# Shaping an antibody Fv against 2-aminomuconate deaminase

The target, 2-aminomuconate deaminase from Mycobacteriaceae: MTISYSSPEVGYLDQTAFKKLGFTQNVWAGDTLYLSGIAPFTGGDPEFVVEGIGSMKEQAAFILDILLKLLEAEGLTYSNLVALTVYVTSSEEFFGVAPLLVEAFGDRAPTQTLVGVSELAHPEQRIEITAIAVRG

The starting antibody Fv: VH: QVQLQESGPGLVKPSQTLSLTCSFSGFSGPLSSVGVGWIRQPSGKGLEWLAHILWKDEINYNPSLKSRLTISKDTSKNQVSLKITSVTAADTAVYFCARIVSIMQVLLSWGQGTLVTVSS VL: DIQMTQSTSSLSASVGDRVTITCRASQSAGKQVNWYQQKPGKAVKLLIYWADDLHSGVPSRFSGSGSGTDYTLTISSLQQEDFATYFCQQDYDNQRTFGQGTKLEIK

Predicted starting complex, target first:
Amino acid sequence: MTISYSSPEVGYLDQTAFKKLGFTQNVWAGDTLYLSGIAPFTGGDPEFVVEGIGSMKEQAAFILDILLKLLEAEGLTYSNLVALTVYVTSSEEFFGVAPLLVEAFGDRAPTQTLVGVSELAHPEQRIEITAIAVRG
Amino acid sequence: QVQLQESGPGLVKPSQTLSLTCSFSGFSGPLSSVGVGWIRQPSGKGLEWLAHILWKDEINYNPSLKSRLTISKDTSKNQVSLKITSVTAADTAVYFCARIVSIMQVLLSWGQGTLVTVSS
Amino acid sequence: DIQMTQSTSSLSASVGDRVTITCRASQSAGKQVNWYQQKPGKAVKLLIYWADDLHSGVPSRFSGSGSGTDYTLTISSLQQEDFATYFCQQDYDNQRTFGQGTKLEIK
């Protein structure tokens, strides 16, 4: 089984962030793609800038856009997604976000787990999404 | 861009309490999401870390000075304050505040410093 | 807590020289060592963070290296504006201890 690593430049984090925090954005194991959790940030050299401060919906829209770009860098689309885990600081606020996921995925939605957490990496962050995709 | 400015009394008598304020301008987010540290430098000497207050009001003090230090945040005024009780001549220094960025927690933006002299 | 030592308090050099400033931690600092530049009348400036990453806008003649207990700041070709005092600082152990500083002076 071949394992390959990449952190594509798609308008997300600076390459120094991946190096310093010790993670890779995209990892293939055979035909399965594992994506690191996507946060609503840009930058990380050293300052992380939160996109959509005050709005989980805007943060989710940014995350979905980055997710698509990361998939496209691997020749995939949303339809290759098989699993998402969604971490939020408010499950109630997430109900206003769910329609974005419905529109993005349609009738090919991946599995989804919603987890409410007390905090995420940045004090203004309200949501993070991790994903698994397969080649198809 | 974020600008920090220290404000202090200039001159303080021994045994009194030194009060310092760090004010912010050019900041677009809430102060609740900003970390702030205080550093001092006696004349001709190095930098000494004093305290920080992070987002969620997480506080850490230099252990050698902890019993005399109090740091606090006033979000309504966009200010962070440091108090040092029972001052002596050893507390004479230039005092700096600096912005601590999230996650990597480096001291990214520093004020120009304010001189405090402890003298009778 | 982790103590930082800069054994050289002042260093004389000429424009164009390669300069190396060293910093030793009392125990491993996990590469969480930052370098700052201080000039009189100016705000302190971040140069290098986490041992070897150049902060945006800092000239490429500055570089950092090190791991464990031993860290260096290098200026590959000294310029007139580089005469300043340089501090290392760790943030690995919840304290933010600084080295004593190294003053770089024109020869």

The target site comprises a helix carrying Lys20 and Leu21, a loop carrying Asp45 to Phe48, and a loop running from Glu119 to Glu124. The antibody's heavy-chain CDR-H3 reaches all three. CDR-H1 and CDR-H2 face the Glu124 loop, while light-chain CDR-L2 faces the helix. Numbering is sequential along each chain.

All structures and binding outcomes here come from computation rather than experiment. Each variant is built on, and compared with, the best design so far, called the working design.

## Variant 1

Heavy-chain Ser32→Gly, Ser33→Gly and Ile103→Asp come with light-chain Tyr49→Trp. On the target, the serines lie by Glu124, the isoleucine contacts Leu21, Phe41, Phe48 and Ala121, and the tyrosine hydrogen-bonds to Asp45. Keep or toss?

Toss; predicted binding worsens. The variant cannot be placed reliably on the target. Burying a charged aspartate in a hydrophobic patch is a plausible cost, though any of the mutations may contribute.

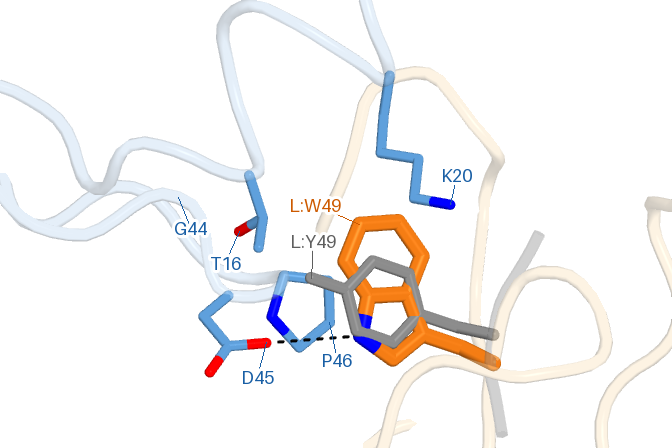
Light-chain Tyr49→Trp near target Asp45 and Pro46, with the old side chain gray, the new one orange and target residues blue. Only one of the repeated predictions is pictured each time, with dashes for its possible hydrogen bonds; the text counts only contacts that most of the models share.

## Variant 2

Heavy-chain Ser102→Asn, Ile103→Met and Met104→Leu join light-chain Tyr49→Arg. The original heavy-chain trio spans target His122, Leu21 and Phe48, and the tyrosine covers target Asp45 and Pro46. Would these mutations make binding worse or better?

Far worse, in the prediction, and no dependable arrangement emerges. Reshaping three consecutive CDR-H3 residues may spoil their fit, but the arginine's effect cannot be separated out.

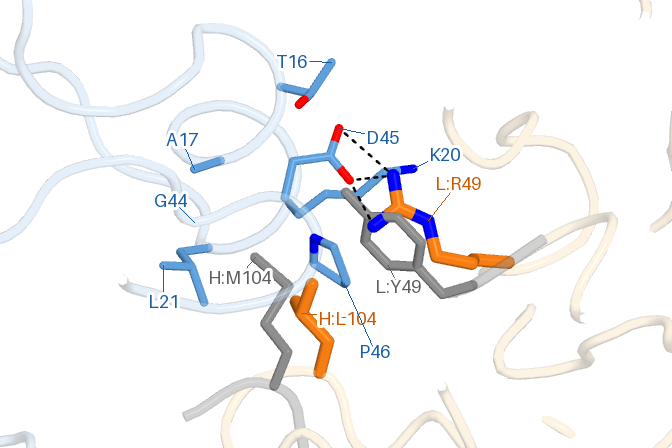
Heavy-chain Met104→Leu and light-chain Tyr49→Arg near target Lys20, Leu21, Asp45 and Pro46.

## Variant 3

This variant combines heavy-chain Lys56→Arg and Leu108→Tyr with light-chain Tyr49→Ser and Asp52→Tyr. The lysine forms a salt bridge with target Glu119, and the aspartate with target Lys19 and Lys20. The original leucine and tyrosine both touch target Pro46. Is it worth pursuing?

No, it is predicted to bind far worse. Its placement is uncertain, but removing a charge partner for the helix while altering the cover over target Pro46 could weaken both regions.

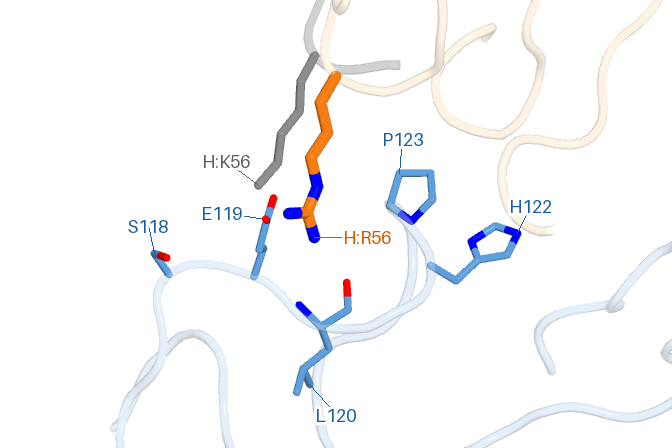
Heavy-chain Lys56→Arg, laid onto the earlier design's pose, near target Glu119 and Pro123.

## Variant 4

Light-chain Asp53→Tyr replaces a residue that touches target Thr16 and forms salt bridges with target Lys19 and Lys20. Compared with the working design, does binding improve?

Yes, modelled binding improves, and this becomes the working design. The new tyrosine lies against target Lys20, which also gains packing and a hydrogen bond from light-chain Tyr49. That lysine loses its hydrogen bond to light-chain Trp50 and its salt bridge to light-chain Asp52. Lysine has a long hydrocarbon stem, and covering it may outweigh exposed salt bridges that compete with water.

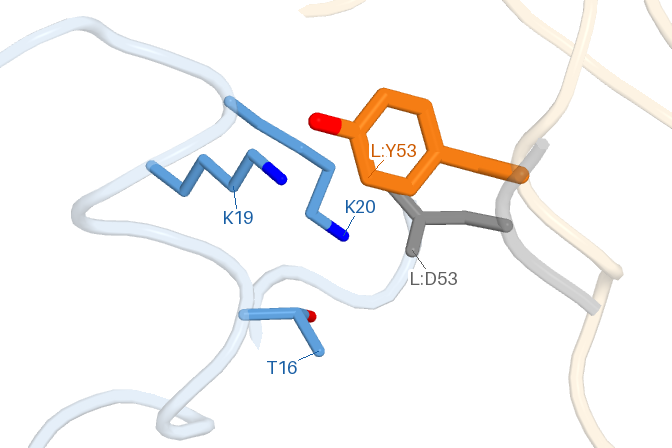
Light-chain Asp53→Tyr beside target Thr16, Lys19 and Lys20.

## Variant 5

Heavy-chain Val101→Ile adds one carbon to a side chain resting against target Glu47. Would that be a gain or a loss?

A large predicted loss, with no well-defined complex. Since the mutation stands alone and preserves hydrophobic character, the likely explanation is a lack of room.

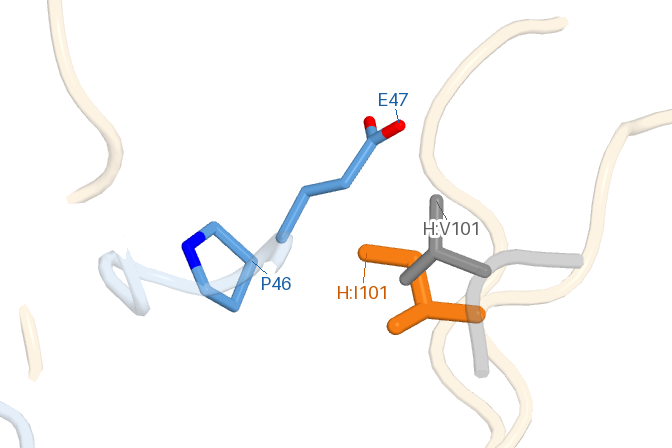
Heavy-chain Val101→Ile beside target Pro46 and Glu47.

## Variant 6

Heavy-chain Ser33→Ile replaces a serine that nestles against target Pro123 and hydrogen-bonds to target Glu124. Keep it or toss it?

Toss it; computed binding falls sharply, and the new contacts are uncertain. Isoleucine is bulkier and has no hydroxyl, which suggests that this close approach suits a small, polar residue.

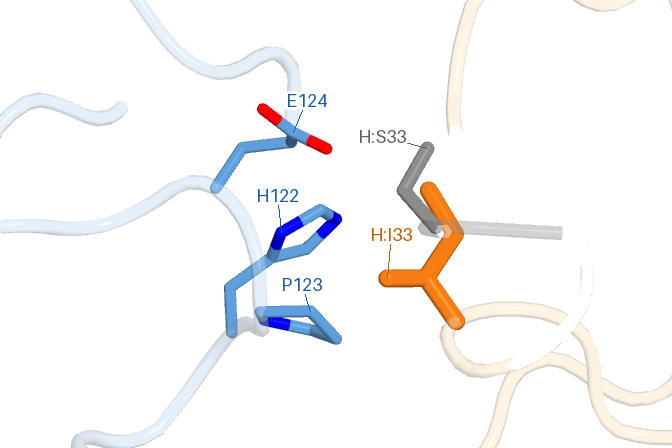
Heavy-chain Ser33→Ile beside target His122, Pro123 and Glu124.

## Variant 7

Heavy-chain Pro30→Ser removes a ring that leans on target Glu124. Would binding be worse or better?

Neither; predicted binding is about the same, so the working design keeps its proline. The serine makes a backbone hydrogen bond with target Glu124, perhaps trading one modest contact for another.

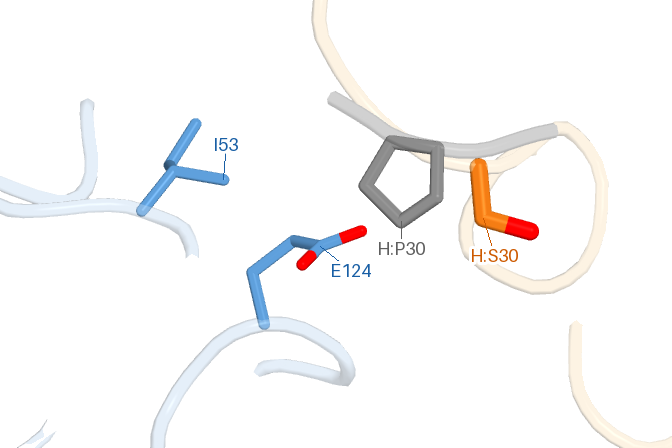
Heavy-chain Pro30→Ser near target Ile53 and Glu124.

## Variant 8

Heavy-chain Ser28→Leu and Val101→Tyr enlarge two side chains. The serine only grazes target Ile53, while the valine meets target Glu47. Is this pair worth pursuing?

No, binding is expected to be far worse, and the antibody finds no reliable position. The result fits the crowding inferred at heavy-chain position 101, although the leucine may also contribute.

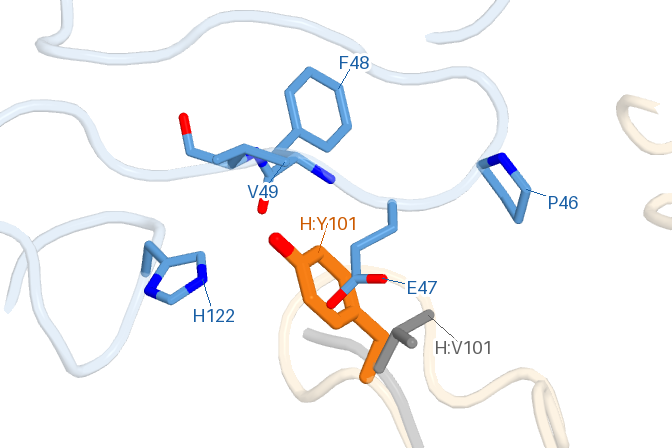
Heavy-chain Val101→Tyr, laid onto the earlier design's pose, near target Pro46, Glu47 and Phe48.

## Variant 9

Heavy-chain Met104→Phe accompanies light-chain Tyr53→Ser. The methionine sits among target Lys20, Leu21, Pro46 and Phe48, and the tyrosine lies along that same lysine. Does binding improve on the working design?

Yes, predicted binding improves, and both mutations are carried forward. Phenylalanine meets the same residues as methionine, possibly filling the space better with its rigid ring. The serine hydrogen-bonds to target Lys20, which regains its bonds with light-chain Trp50 and Asp52 while losing contact with light-chain Tyr49. Either mutation, or both, could account for the gain.

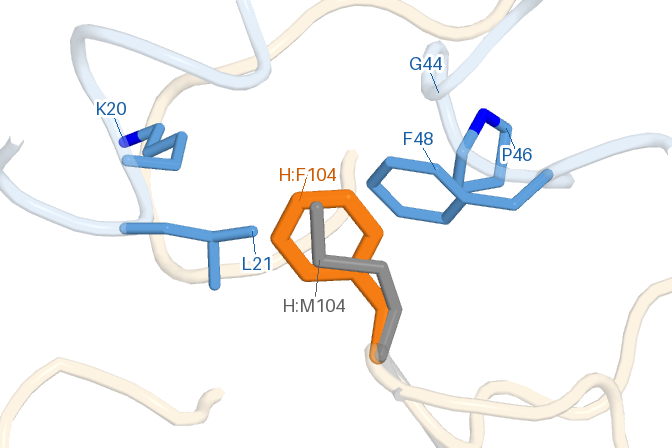
Heavy-chain Met104→Phe among target Lys20, Leu21, Pro46 and Phe48.

## Variant 10

The heavy chain takes Trp55→Phe, Arg99→His, Ser102→Gln and Phe104→Ser. On the target, the tryptophan touches Pro123, the arginine pairs with Glu47, the serine hydrogen-bonds to the Ala121 backbone, and the phenylalanine covers Leu21 and Phe48. Gain or loss?

A large loss in modelled binding, leaving no trustworthy placement. Giving up both a salt bridge and a central hydrophobic side chain probably matters, though no single cause is isolated.

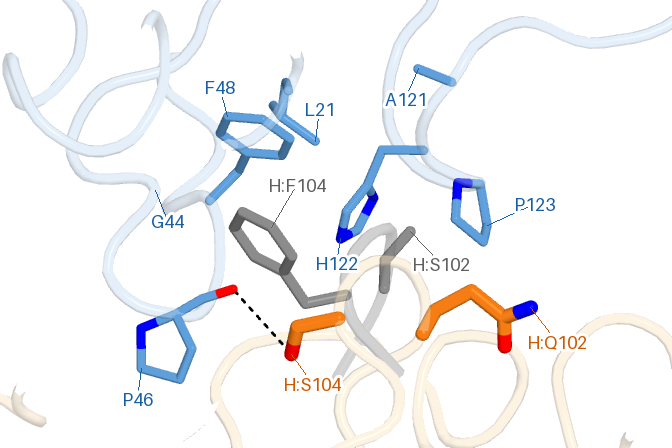
Heavy-chain Phe104→Ser and Ser102→Gln near target Leu21, Phe48, Ala121 and His122.

## Variant 11

Heavy-chain Pro30→Thr and Ser102→Val come with light-chain Gln32→Lys and His55→Val. On the target, the proline meets Glu124, the serine Ala121 and His122, and the histidine Pro46. The glutamine has no lasting contact. Keep or toss?

Keep; computed binding improves, and all four enter the working design. Heavy-chain Val102 gives up the serine's hydrogen bond but covers target His122 and Pro123. Light-chain Val55 still touches target Pro46, and neighboring light-chain Ser56 gains a backbone-to-backbone hydrogen bond with target Asp45. These changes may outweigh heavy-chain Ile103 losing contact with target Phe41 and Ala121. The new threonine and lysine make little or no contact, and individual credit remains unresolved.

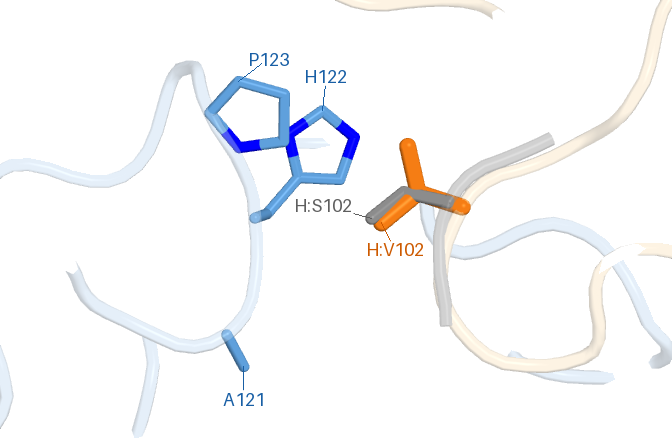
Heavy-chain Ser102→Val beside target Ala121, His122 and Pro123.

## Variant 12

Heavy-chain Ser33→Tyr and Leu108→Trp introduce large rings. The serine adjoins target Pro123 and Glu124, and the leucine target Pro46 and Glu47. Would the rings make binding worse or better?

Much worse, by prediction. The tyrosine also reaches target His122, but the tryptophan loses target Glu47 and the antibody shifts. Heavy-chain Val102 leaves target His122 and Pro123, and heavy-chain Phe104 leaves target Phe48. The added bulk seems to pry the central contacts apart.

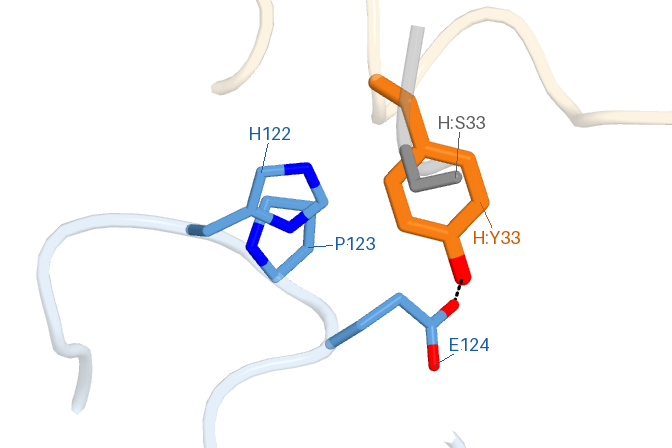
Heavy-chain Ser33→Tyr beside target His122, Pro123 and Glu124.

## Variant 13

Heavy-chain Val102→Ser joins light-chain Ser53→Asp, Gln95→Arg and Arg96→Tyr. The valine covers target His122 and Pro123, light-chain Ser53 hydrogen-bonds to target Lys20, and the other two make no consistent contact. Is this variant worth pursuing?

No, it is predicted to bind worse. The restored serine hydrogen-bonds to the target Ala121 backbone but misses target Pro123. The aspartate forms a salt bridge with target Lys20, and heavy-chain Ile103 recovers its earlier contacts. These polar bonds may not repay the cost of shedding water, or the CDR-L3 mutations may act indirectly.

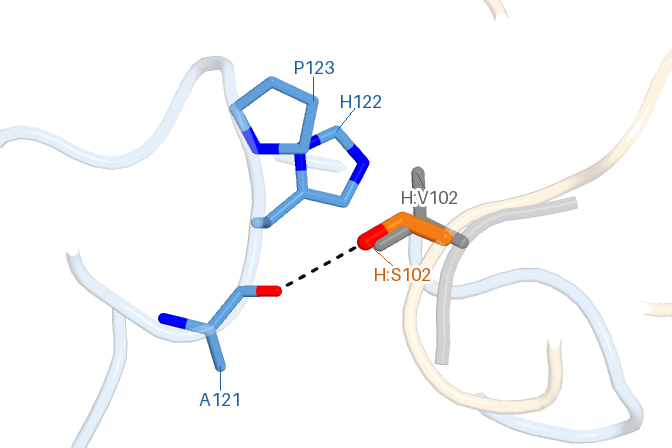
Heavy-chain Val102→Ser beside target Ala121, His122 and Pro123.

## Variant 14

Heavy-chain Val36→Ile and Val102→Ile lengthen two valines. The first has no regular target partner, and the second touches target His122 and Pro123. Against the working design, does binding improve?

No, modelled binding declines. Heavy-chain Ile102 keeps the same partners, while light-chain Ser56 loses its hydrogen bond with target Asp45. Contacts at the mutated positions do not explain the decline.

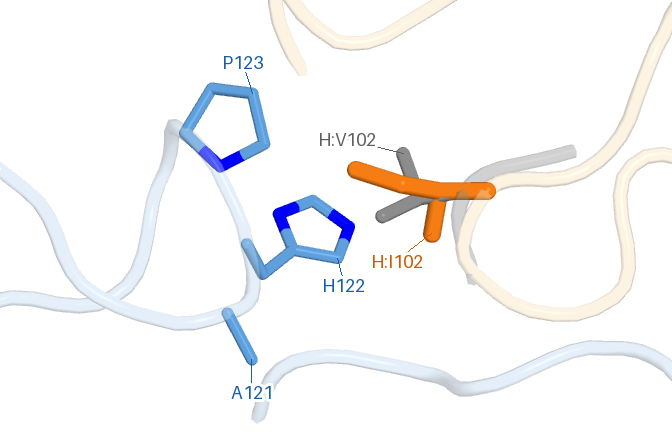
Heavy-chain Val102→Ile beside target Ala121, His122 and Pro123.

## Variant 15

Heavy-chain Lys56→Gln accompanies light-chain Tyr49→Leu, Val55→Leu and Ser56→Gly. The lysine pairs with target Glu119, while the light-chain trio together contacts target Thr16, Asp45 and Pro46. Would this be a gain or a loss?

A predicted loss. Glutamine reduces the salt bridge to a hydrogen bond. Light-chain Leu55 retains target Pro46, but light-chain Leu49 and Gly56 only brush the surface, and light-chain Ser53 loses its bond to target Lys20. Several weakened contacts probably add up.

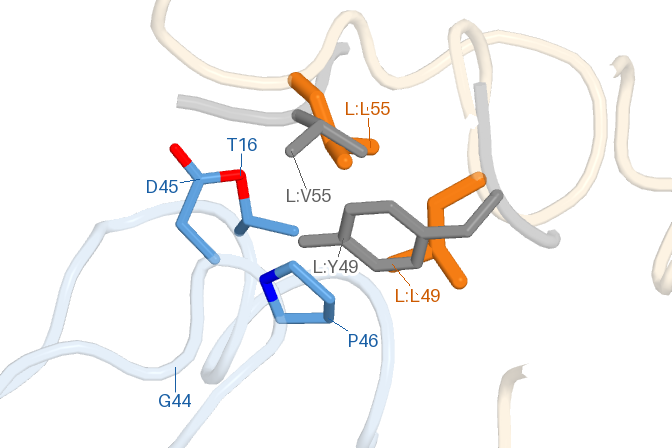
Light-chain Tyr49→Leu and Val55→Leu near target Thr16, Asp45 and Pro46.

## Variant 16

Heavy-chain Ser32→His, Phe104→Pro and Leu108→Ile come with light-chain Ser53→Ala. On the target, the old residues respectively skim Pro123, span Leu21 and Phe48, touch Pro46 and Glu47, and hydrogen-bond to Lys20. Keep or toss?

Toss; expected binding drops steeply. The histidine gains a hydrogen bond to target Glu124, but the proline and isoleucine reach only target Pro46, and alanine cannot replace the serine's bond. Light-chain Ser56 also loses its bond to target Asp45. Uncovering the hydrophobic patch is a likely contributor.

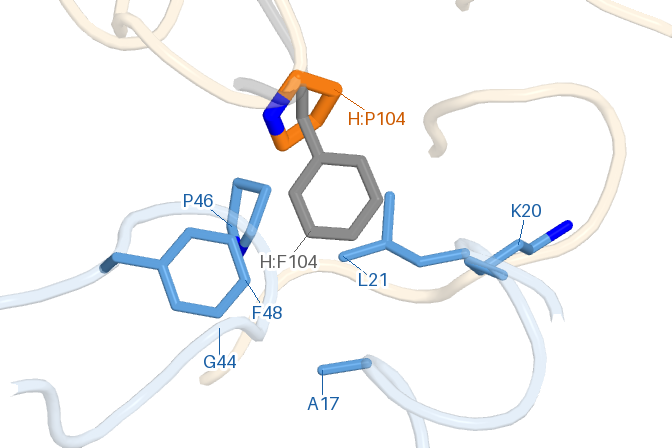
Heavy-chain Phe104→Pro among target Lys20, Leu21, Pro46 and Phe48.

## Variant 17

Heavy-chain Trp55→Val and Val106→Trp join light-chain Tyr49→His and Val55→Arg. The original tryptophan rests on target Pro123, and the other three surround target Pro46. Would binding be worse or better?

Far worse, as computed. The new valine keeps target Pro123, and the new tryptophan hydrogen-bonds to the target Pro46 backbone, but the histidine and arginine make little or no contact. Heavy-chain Phe104 loses target Pro46, and light-chain Trp50 and Asp52 lose their bonds to target Lys20. Added bulk and charge around the proline may disturb the fit.

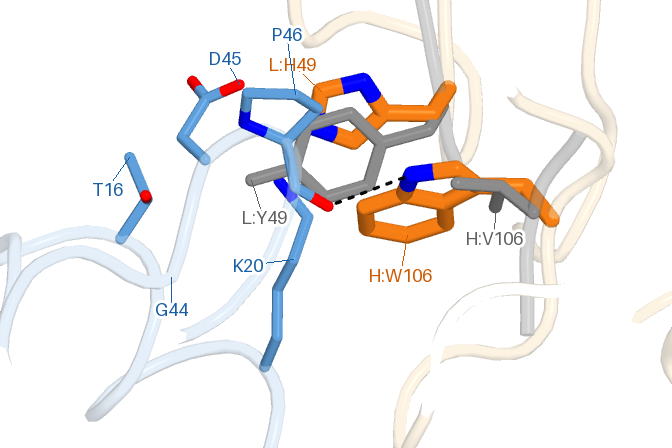
Light-chain Tyr49→His and heavy-chain Val106→Trp near target Lys20, Asp45 and Pro46.

## The final design

The best design overall is variant 11: VH: QVQLQESGPGLVKPSQTLSLTCSFSGFSGTLSSVGVGWIRQPSGKGLEWLAHILWKDEINYNPSLKSRLTISKDTSKNQVSLKITSVTAADTAVYFCARIVVIFQVLLSWGQGTLVTVSS VL: DIQMTQSTSSLSASVGDRVTITCRASQSAGKKVNWYQQKPGKAVKLLIYWADSLVSGVPSRFSGSGSGTDYTLTISSLQQEDFATYFCQQDYDNQRTFGQGTKLEIK

It carries heavy-chain Pro30→Thr, Ser102→Val and Met104→Phe, with light-chain Gln32→Lys, Asp53→Ser and His55→Val. Its interface is modelled with confidence, and it is predicted to bind far better than the starting design.

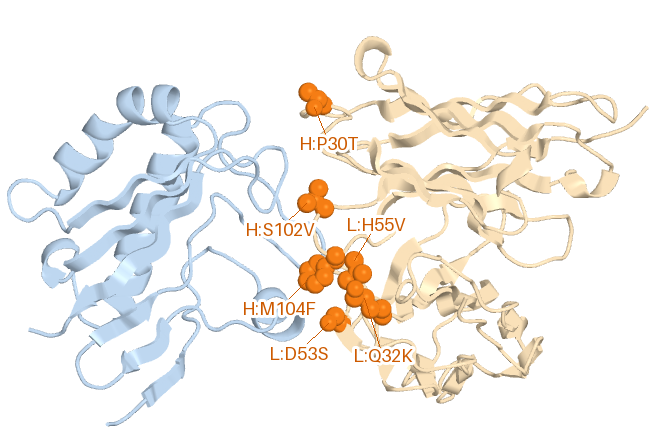
The whole final complex, with the target pale blue, the antibody pale orange and side chains that differ from the start as orange spheres.

## What this target wants from a binder

The predictions favor a closely fitted, hydrophobic CDR-H3. Heavy-chain Ile103 and Phe104 cover target Leu21 and Phe48, and heavy-chain Val102 lies against target His122 and Pro123. Heavy-chain Val106 and Leu108 surround target Pro46 together with light-chain Tyr49 and Val55.

Around this core, the favored design matches charges: heavy-chain Arg99 with target Glu47, heavy-chain Lys56 with target Glu119, and light-chain Asp52 with target Lys20. Light-chain Trp50 and an uncharged residue at light-chain position 53 also engage that lysine, while the light-chain Ser56 backbone meets target Asp45. Most of these preferences rest on grouped mutations or modelled contacts alone.

The clearest predicted penalties come from enlarging heavy-chain Ser33 or Val101, whereas heavy-chain position 30 tolerates change. The predictions also disfavor combinations that put charge into the hydrophobic patch, shrink heavy-chain Phe104, replace light-chain Tyr49 or crowd target Pro46, even when a new hydrogen bond appears.